Researcher: The target is an RNA-binding protein, or possibly one domain of it, from the candidate division Zixibacteria.

Target sequence: MLSRSLKGAGYQTRLLELTAVQKWNEVCGEGISRVSEAYKVEDSKLFVRVESAPWRNELLYLKPRLISELNRSIGKEVVKDIVFTQA

Starting minibinder sequence: SKEERFEEMFEALEEALEEENYEAMRRLLGIIENFARRYIGRSFPEFEEFFEEFFEAIGEQDYERLKEKFEDLAETVRRAIRRAERAENQ

Predicted complex (target, then binder):
């Protein structure tokens, strides 16, 4: 009973997280996608590698909009924060 | 690592197969294909038929065919990843 439900939730959660990683390029736009790469979701945080500090600083101002657009594109609230890391 | 990322995806795909959740399988396989295309690069065309046949089996909801193809796909992709990594470390 519980074992099967827990496994089902596990892979469905993983699917949503992988979808968030994949959707980053669509949501951030062409310019940003050339200088960044989403690579994982952990604890509801999307981790994105960004090539330069100026770009990382610019993206901080866009973060609330990007989170909203990501979750809308996914169809569910998966991402609560984005962490921009050095490439 | 890239290998760890694929193993997590394969685990999720296998779980979806065991639950016969064909819609989840289709979405997971699409994600796996996209990552494989990016990572394997020039060698990826060798694998297009594997993915097409797998998508076909999902659409047919052919559980037994999918069980056979899952092991072939996972093994083949693992081999391709190791080959691509050796070429990059060269």
């Amino acid at each position: 009973m519980l074992s099967r439900s827990l496994k089902g939730a596990g892979y469905q959660t993983r699917l949503l997280e992988l979808t968030a990683v994949q959707k980053w390029n669509e949501v951030c736009g062409e310019g940003i996608s050339r200088v960044s790469e989403a690579y994982k979701v952990e604890d509801s945080k999307l981790f994105v590698r960004v090539e330069s500090a100026p770009w990382r600083n610019e993206l901080l101002y866009l973060k609330p909009r990007l989170i909203s657009e990501l979750n809308r594109s996914i169809g569910k609230e998966v991402v609560k924060d984005i962490v921009f890391t050095q490439a | 690592s890239k290998e760890e990322r694929f193993e997590e995806m394969f685990e999720a795909l296998e779980e979806a197969l065991e639950e016969e959740n064909y819609e989840a399988m289709r979405r997971l396989l699409g994600i796996i294909e996209n990552f494989a295309r990016r990572y394997i690069g020039r060698s990826f065309p060798e694998f297009e038929e594997f993915f097409e046949e797998f998508f076909e089996a999902i659409g047919e909801q052919d559980y037994e065919r999918l069980k056979e193809k899952f092991e072939d796909l996972a093994e083949t992709v693992r081999r391709a990843i190791r080959r691509a990594e050796r070429a990059e470390n060269q």

All structures and binding outcomes here are predictions from modelled complexes, not measurements.

What does I31L in the binder do to binding strength?

Modeller: Predicted binding strength drops sharply. I31, in the binder's second helix, rests against target L18, and with leucine the model finds no reliable docking position. Both are hydrophobic and the same size, so isoleucine's branching near the backbone probably matters to the fit.

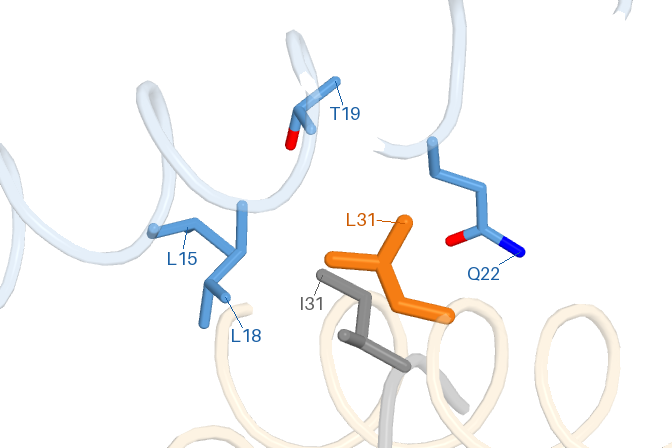
Binder I31L beside target L15, L18, T19 and Q22, with the old side chain gray, the new one orange and target residues blue. The close-ups each come from a single predicted structure, whose polar contacts are dashed; the text counts only contacts that most of the models share.

Researcher: Does R5M+E8L reduce the binder's affinity?

Modeller: No, predicted affinity seems steady. In the first helix, R5 only grazes target Y39, and methionine grazes target V21 and Y39. Leucine gives up E8's salt bridge to target R14, which suggests that bridge is dispensable. The starting design remains the running best.

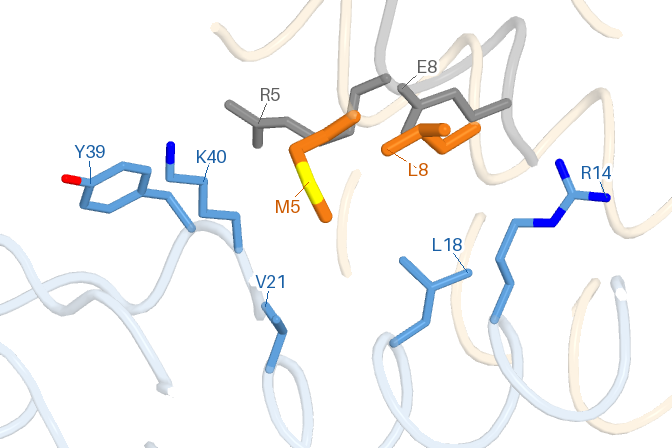
R5M+E8L with target R14, L18, V21, Y39 and K40.

Researcher: Could A12V+N21D boost binding?

Modeller: Yes, a large boost is predicted, and this mutant becomes the running best. In the first helix, A12 lies against target R14, and the larger valine also reaches target L18. In the loop, aspartate keeps N21's packing and hydrogen bond with target Y11 and adds a hydrogen bond to target Q12. Either replacement, or both, could account for the gain.

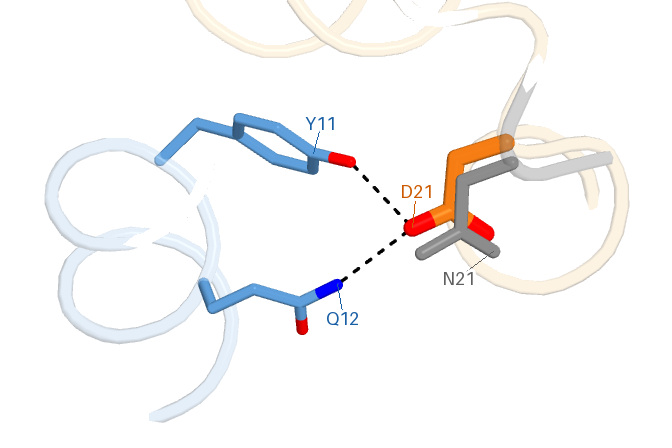
N21D with target Y11 and Q12.

Researcher: Should the L28K mutant bind worse than the running best?

Modeller: Yes, it is expected to bind far worse. L28, in the second helix, sits against target L15, and the lysine mutant has no convincing bound arrangement. Burying a charge against that hydrophobic side chain is probably costly.

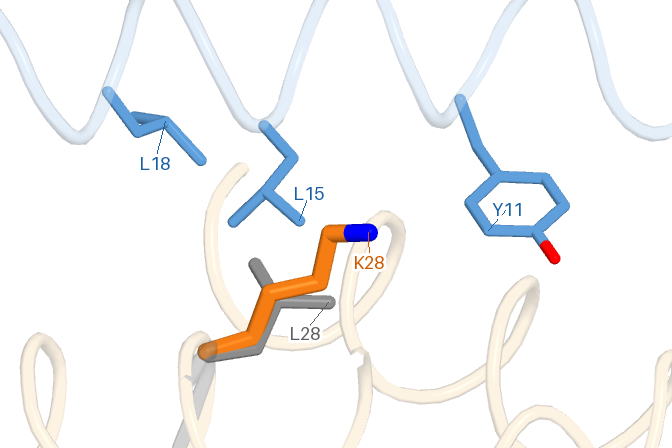
L28K overlaid on the earlier design's pose, with target Y11, L15 and L18.

Researcher: What is the consequence of E15M+L28R?

Modeller: Decline, and the predicted drop is steep. E15, in the first helix, lies against target Y11 and pairs with target R14. Methionine cannot form that salt bridge, while arginine again brings a charge toward target L15. The complex becomes uncertain, and given L28K, the arginine alone might be enough.

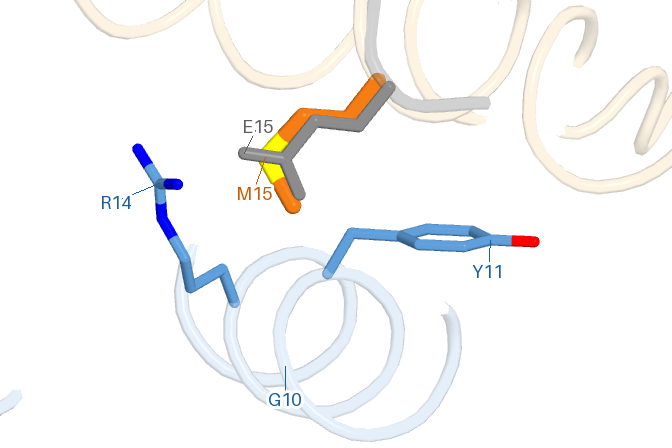
E15M overlaid on the earlier design's pose, with target G10, Y11 and R14.

Researcher: How would binding shift if the binder took on E11R+R27E?

Modeller: It would probably not shift in the model. Replacing E11, in the first helix, loses a salt bridge to target R14, but binder E8 picks one up, and binder N34 gains a hydrogen bond to target Q22. In the second helix, glutamate leans on target L15 as R27 does, so that contact seems indifferent to charge. Neither replacement is kept.

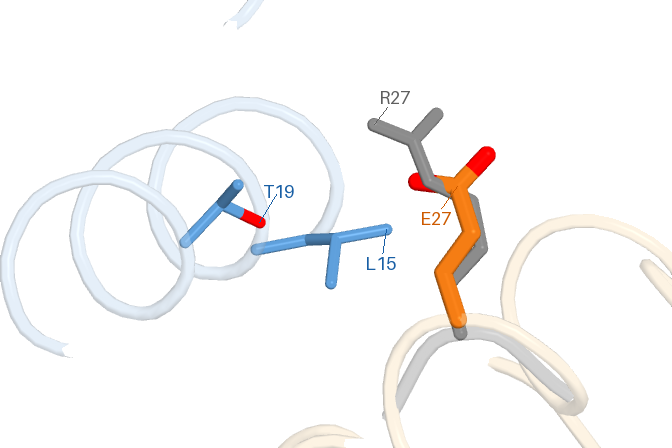
R27E with target L15 and T19.

Researcher: What is the impact of E20Y+D21V?

Modeller: Computed binding strength falls greatly, and the binder has no dependable placement. In the loop, E20 only brushes target R4, whereas D21 hydrogen-bonds to target Y11 and Q12. Valine's side chain cannot make those bonds, so it is the likelier cause, though the tyrosine may contribute.

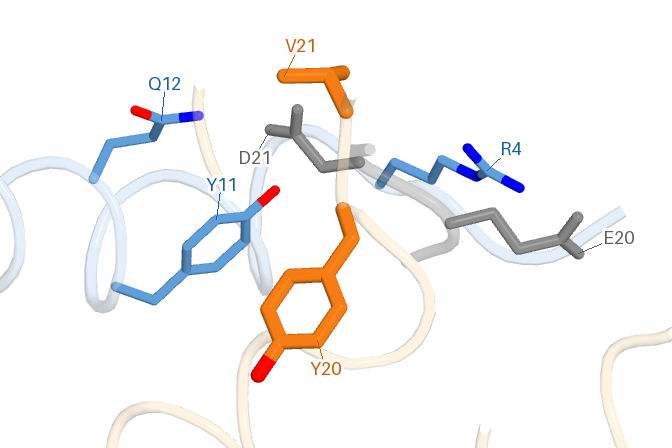
E20Y+D21V overlaid on the earlier design's pose, with target R4, Y11 and Q12.

Researcher: Does R5V+E19Y lower affinity?

Modeller: Yes, predicted affinity is much lower. In the running best, R5 forms a salt bridge with target E37 and lies against target Y39, and valine does neither. At the end of the first helix, tyrosine keeps E19's packing against target K7 and Y11 but loses its salt bridge and backbone hydrogen bond with target R4. Binder I31 also loses target L18, and binder Y39 its hydrogen bond to target E37, so the damage appears to spread across the interface.

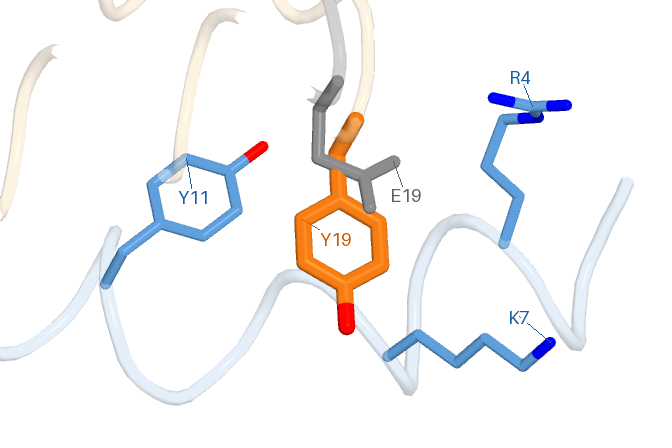
E19Y with target R4, K7 and Y11.

Researcher: Could L28F+I31K strengthen binding?

Modeller: No, it likely weakens modelled binding severely, leaving no trustworthy complex. L28 meets target L15, and I31 meets target L18 and Q22. Phenylalanine may be too bulky and lysine too polar for this mostly hydrophobic patch, but their effects cannot be separated.

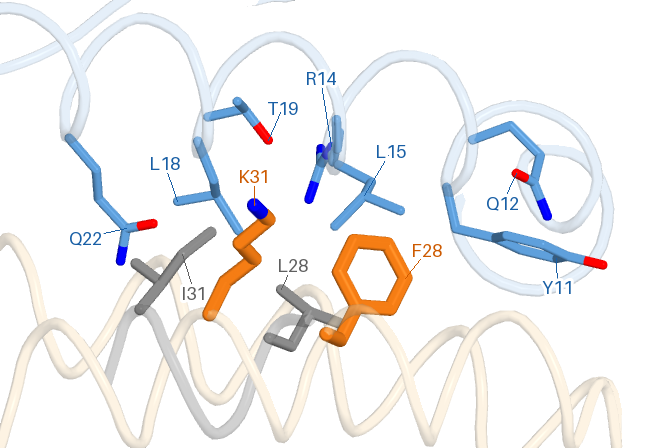
L28F+I31K with target Y11, Q12, R14, L15, L18, T19 and Q22.

Researcher: Should A16V+N34F bind worse than the running best?

Modeller: No, it is predicted to bind about the same, and is not carried forward. In the first helix, valine touches target Y11 as A16 does. In the second, N34 hardly reaches target Q22, while phenylalanine lies against target Q22 and N25, and binder F35 gains target V21. The contacts don't explain why this extra packing brings no benefit.

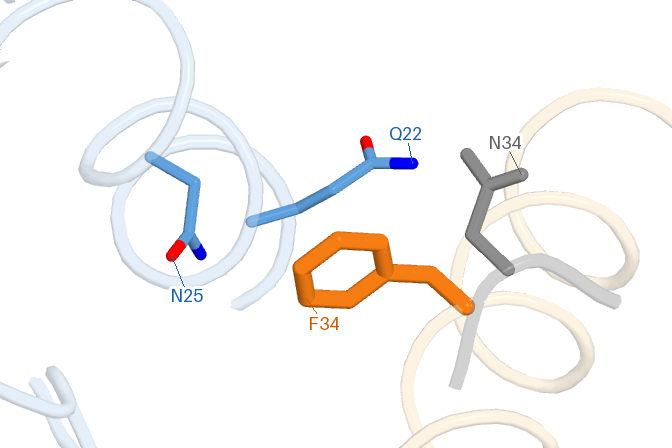
N34F with target Q22 and N25.

Researcher: How would you sum up E19M+A24K?

Modeller: Decline, a large one in the prediction, with no credible docking. Methionine removes the charge that pairs E19 with target R4. A24, early in the second helix, sits just at the reach of target Y11, Q12 and L15, where a long lysine may not fit. Either could be responsible.

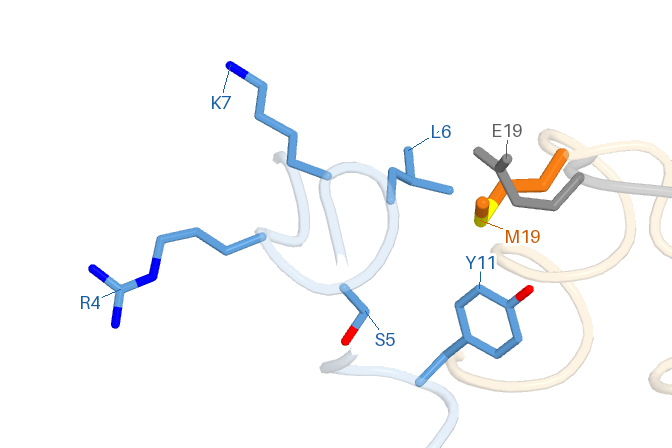
E19M with target R4, S5, L6, K7 and Y11.

Researcher: How would binding change with E11T?

Modeller: Predicted binding would hardly move, so the running best stands. Threonine only skims target R14, with which E11 forms a salt bridge, and binder Y39 loses its hydrogen bond to target E37. As with E11R, the bridge seems optional, perhaps because binder E15 can also pair with that arginine.

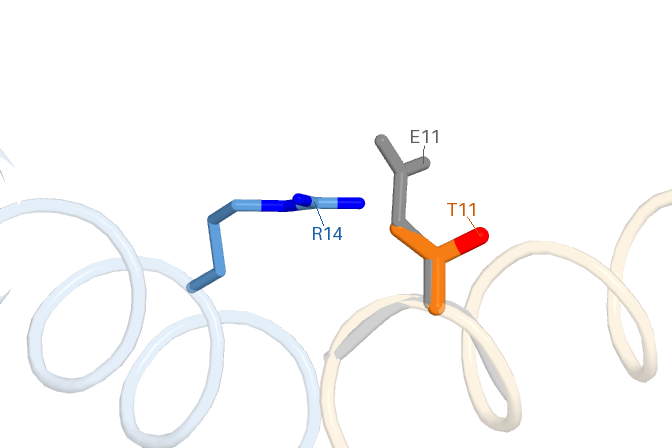
E11T with target R14.

Researcher: What effect does E19R have on binding strength?

Modeller: Predicted binding strength decreases. Arginine still touches target Y11 but loses E19's contacts with target R4 and K7. Both are positively charged, so they plausibly favor glutamate and repel arginine. That also fits the poorer results of the mutants carrying uncharged tyrosine or methionine here.

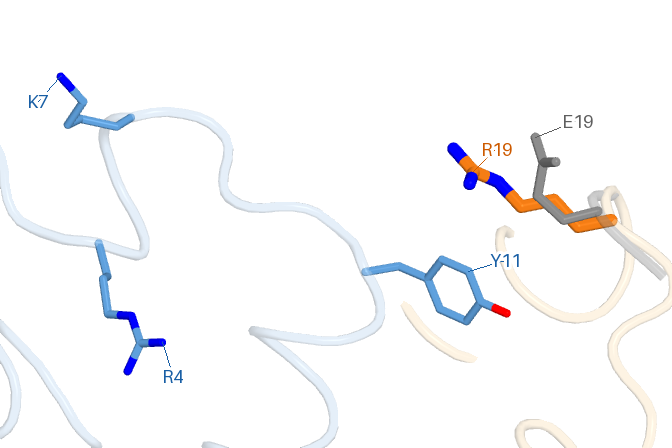
E19R with target R4, K7 and Y11.

Researcher: Does E8W+A24Y reduce affinity?

Modeller: Yes, computed affinity drops a great deal, and the binder's position becomes unreliable. E8 makes only glancing contact with target R14 and L18, as A24 does with target Y11, Q12 and L15. Large rings may crowd either site. Both mutants that enlarge A24 fare badly, but each carries another replacement.

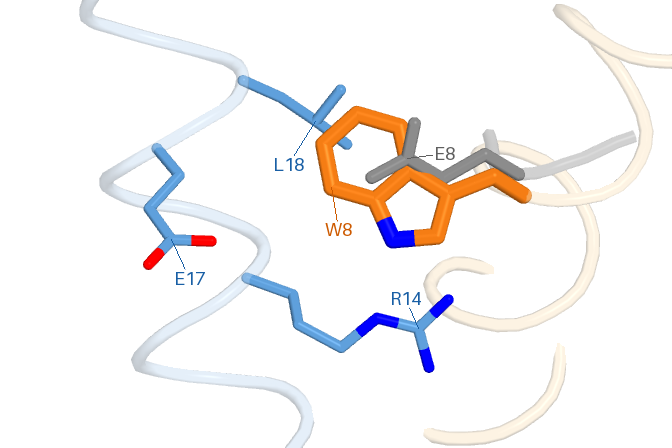
E8W overlaid on the earlier design's pose, with target R14, E17 and L18.

Researcher: Could E20L improve binding?

Modeller: No, predicted binding stays level, and the replacement is dropped. Leucine gives up E20's faint contact with target R4 and makes no lasting one of its own. This tolerance points further toward D21V as the trouble in E20Y+D21V.

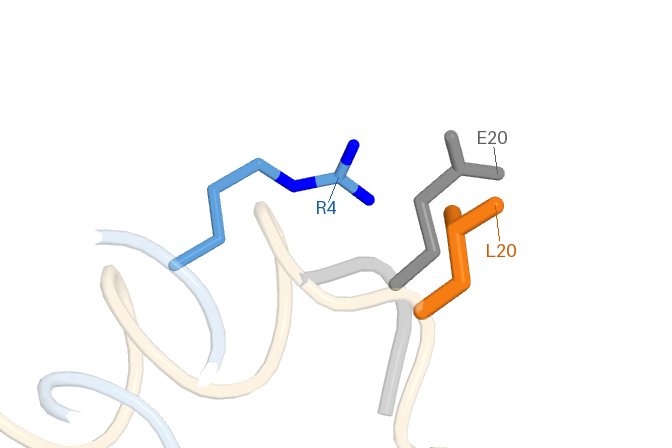
E20L with target R4.

Researcher: Would the D21Q mutant bind worse than the running best?

Modeller: Yes, far worse according to the model. Glutamine keeps D21's packing and hydrogen bond with target Y11 but loses the bond to target Q12. Binder E11 also loses its salt bridge to target R14, while binder A24 and F35 gain packing on target Y11 and V21, respectively. Asparagine likewise misses target Q12, so the short, charged aspartate seems best suited to holding both partners.

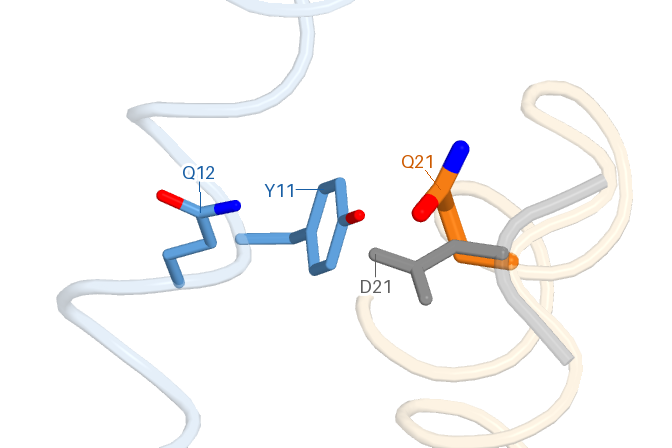
D21Q with target Y11 and Q12.

Researcher: What verdict describes the consequence of R5Y+A16Y?

Modeller: Decline, predicted to be severe. No well-defined complex emerges. Tyrosine cannot reproduce R5's salt bridge to target E37, and A16 lies directly against target Y11, where valine fits but a ring may not. The share of each is unclear.

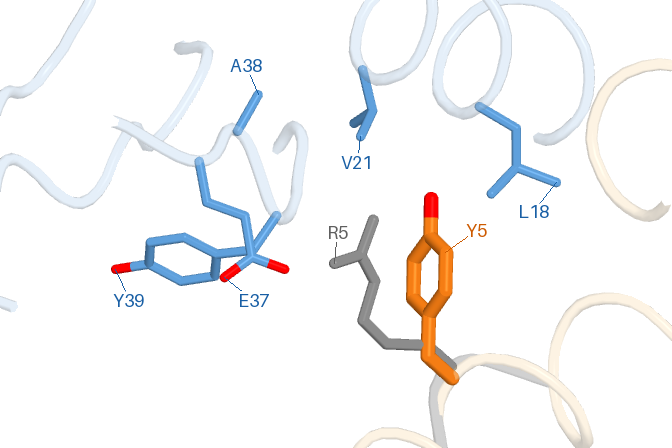
R5Y overlaid on the earlier design's pose, with target L18, V21, E37, A38 and Y39.

Researcher: How would binding respond to E3M+Y39H?

Modeller: It would probably strengthen in the model, making this the running best. Position 3, in the first helix, has no lasting target contact as either residue. In the second helix, histidine hydrogen-bonds to target E37 just as binder Y39 does. The contacts don't explain the gain or show which replacement provides it.

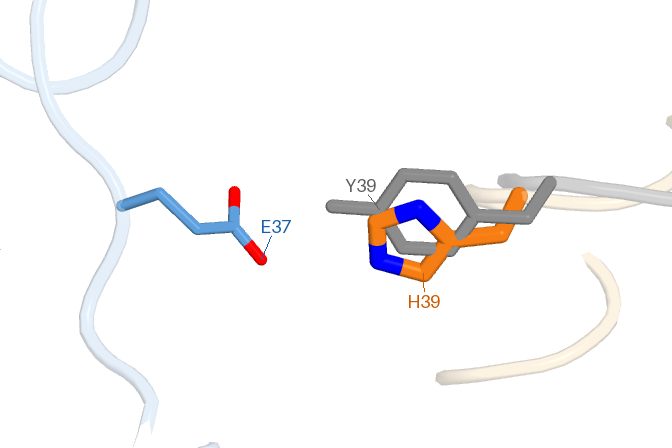
Binder Y39H with target E37.

Researcher: What does G30D do to binding strength?

Modeller: Predicted binding strength increases, and the replacement is kept. G30, in the second helix, scarcely touches target Q22, whereas aspartate hydrogen-bonds to it. That bond is the likely reason, and replacing a flexible glycine may also steady the helix.

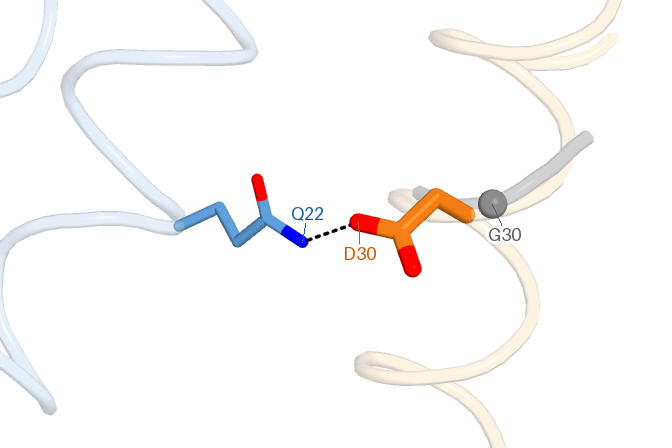
G30D with target Q22.

Researcher: Which design is best overall?

Modeller: The one carrying E3M+A12V+N21D+G30D+Y39H. It is predicted to bind far better than the starting design, with a confidently modelled interface.

Final sequence: SKMERFEEMFEVLEEALEEEDYEAMRRLLDIIENFARRHIGRSFPEFEEFFEEFFEAIGEQDYERLKEKFEDLAETVRRAIRRAERAENQ

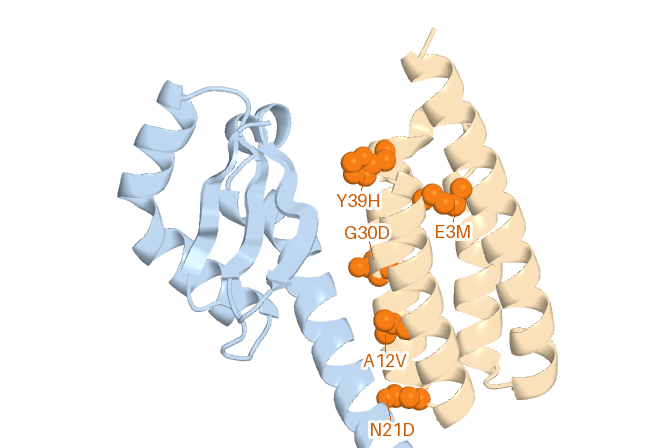
The final complex, with the target pale blue, the binder pale orange and side chains that differ from the start as orange spheres.

Researcher: What does this target want from a binder?

Modeller: The predictions favor a closely fitted hydrophobic center, with binder L28 on target L15 and binder M9, V12 and I31 on target L18. Binder V12, E15, A16 and E19 surround target Y11.

Around that center, they favor well-placed polar groups. Binder D21 bonds to target Y11 and Q12, binder D30 to target Q22, and binder R5, R38 and H39 to target E37 on a strand. Glutamate is preferred at binder position 19, although its salt bridge to target R4 does not persist in the final model.

They disfavor charge at binder position 28, even a modest change of shape at 31, positive charge at 19 and glutamine or valine at 21. Bulky side chains at 16 and 24 look risky, though that evidence comes only from paired replacements. Binder positions 11, 20, 27 and 34 appear more forgiving, and extra contacts there need not improve predicted binding.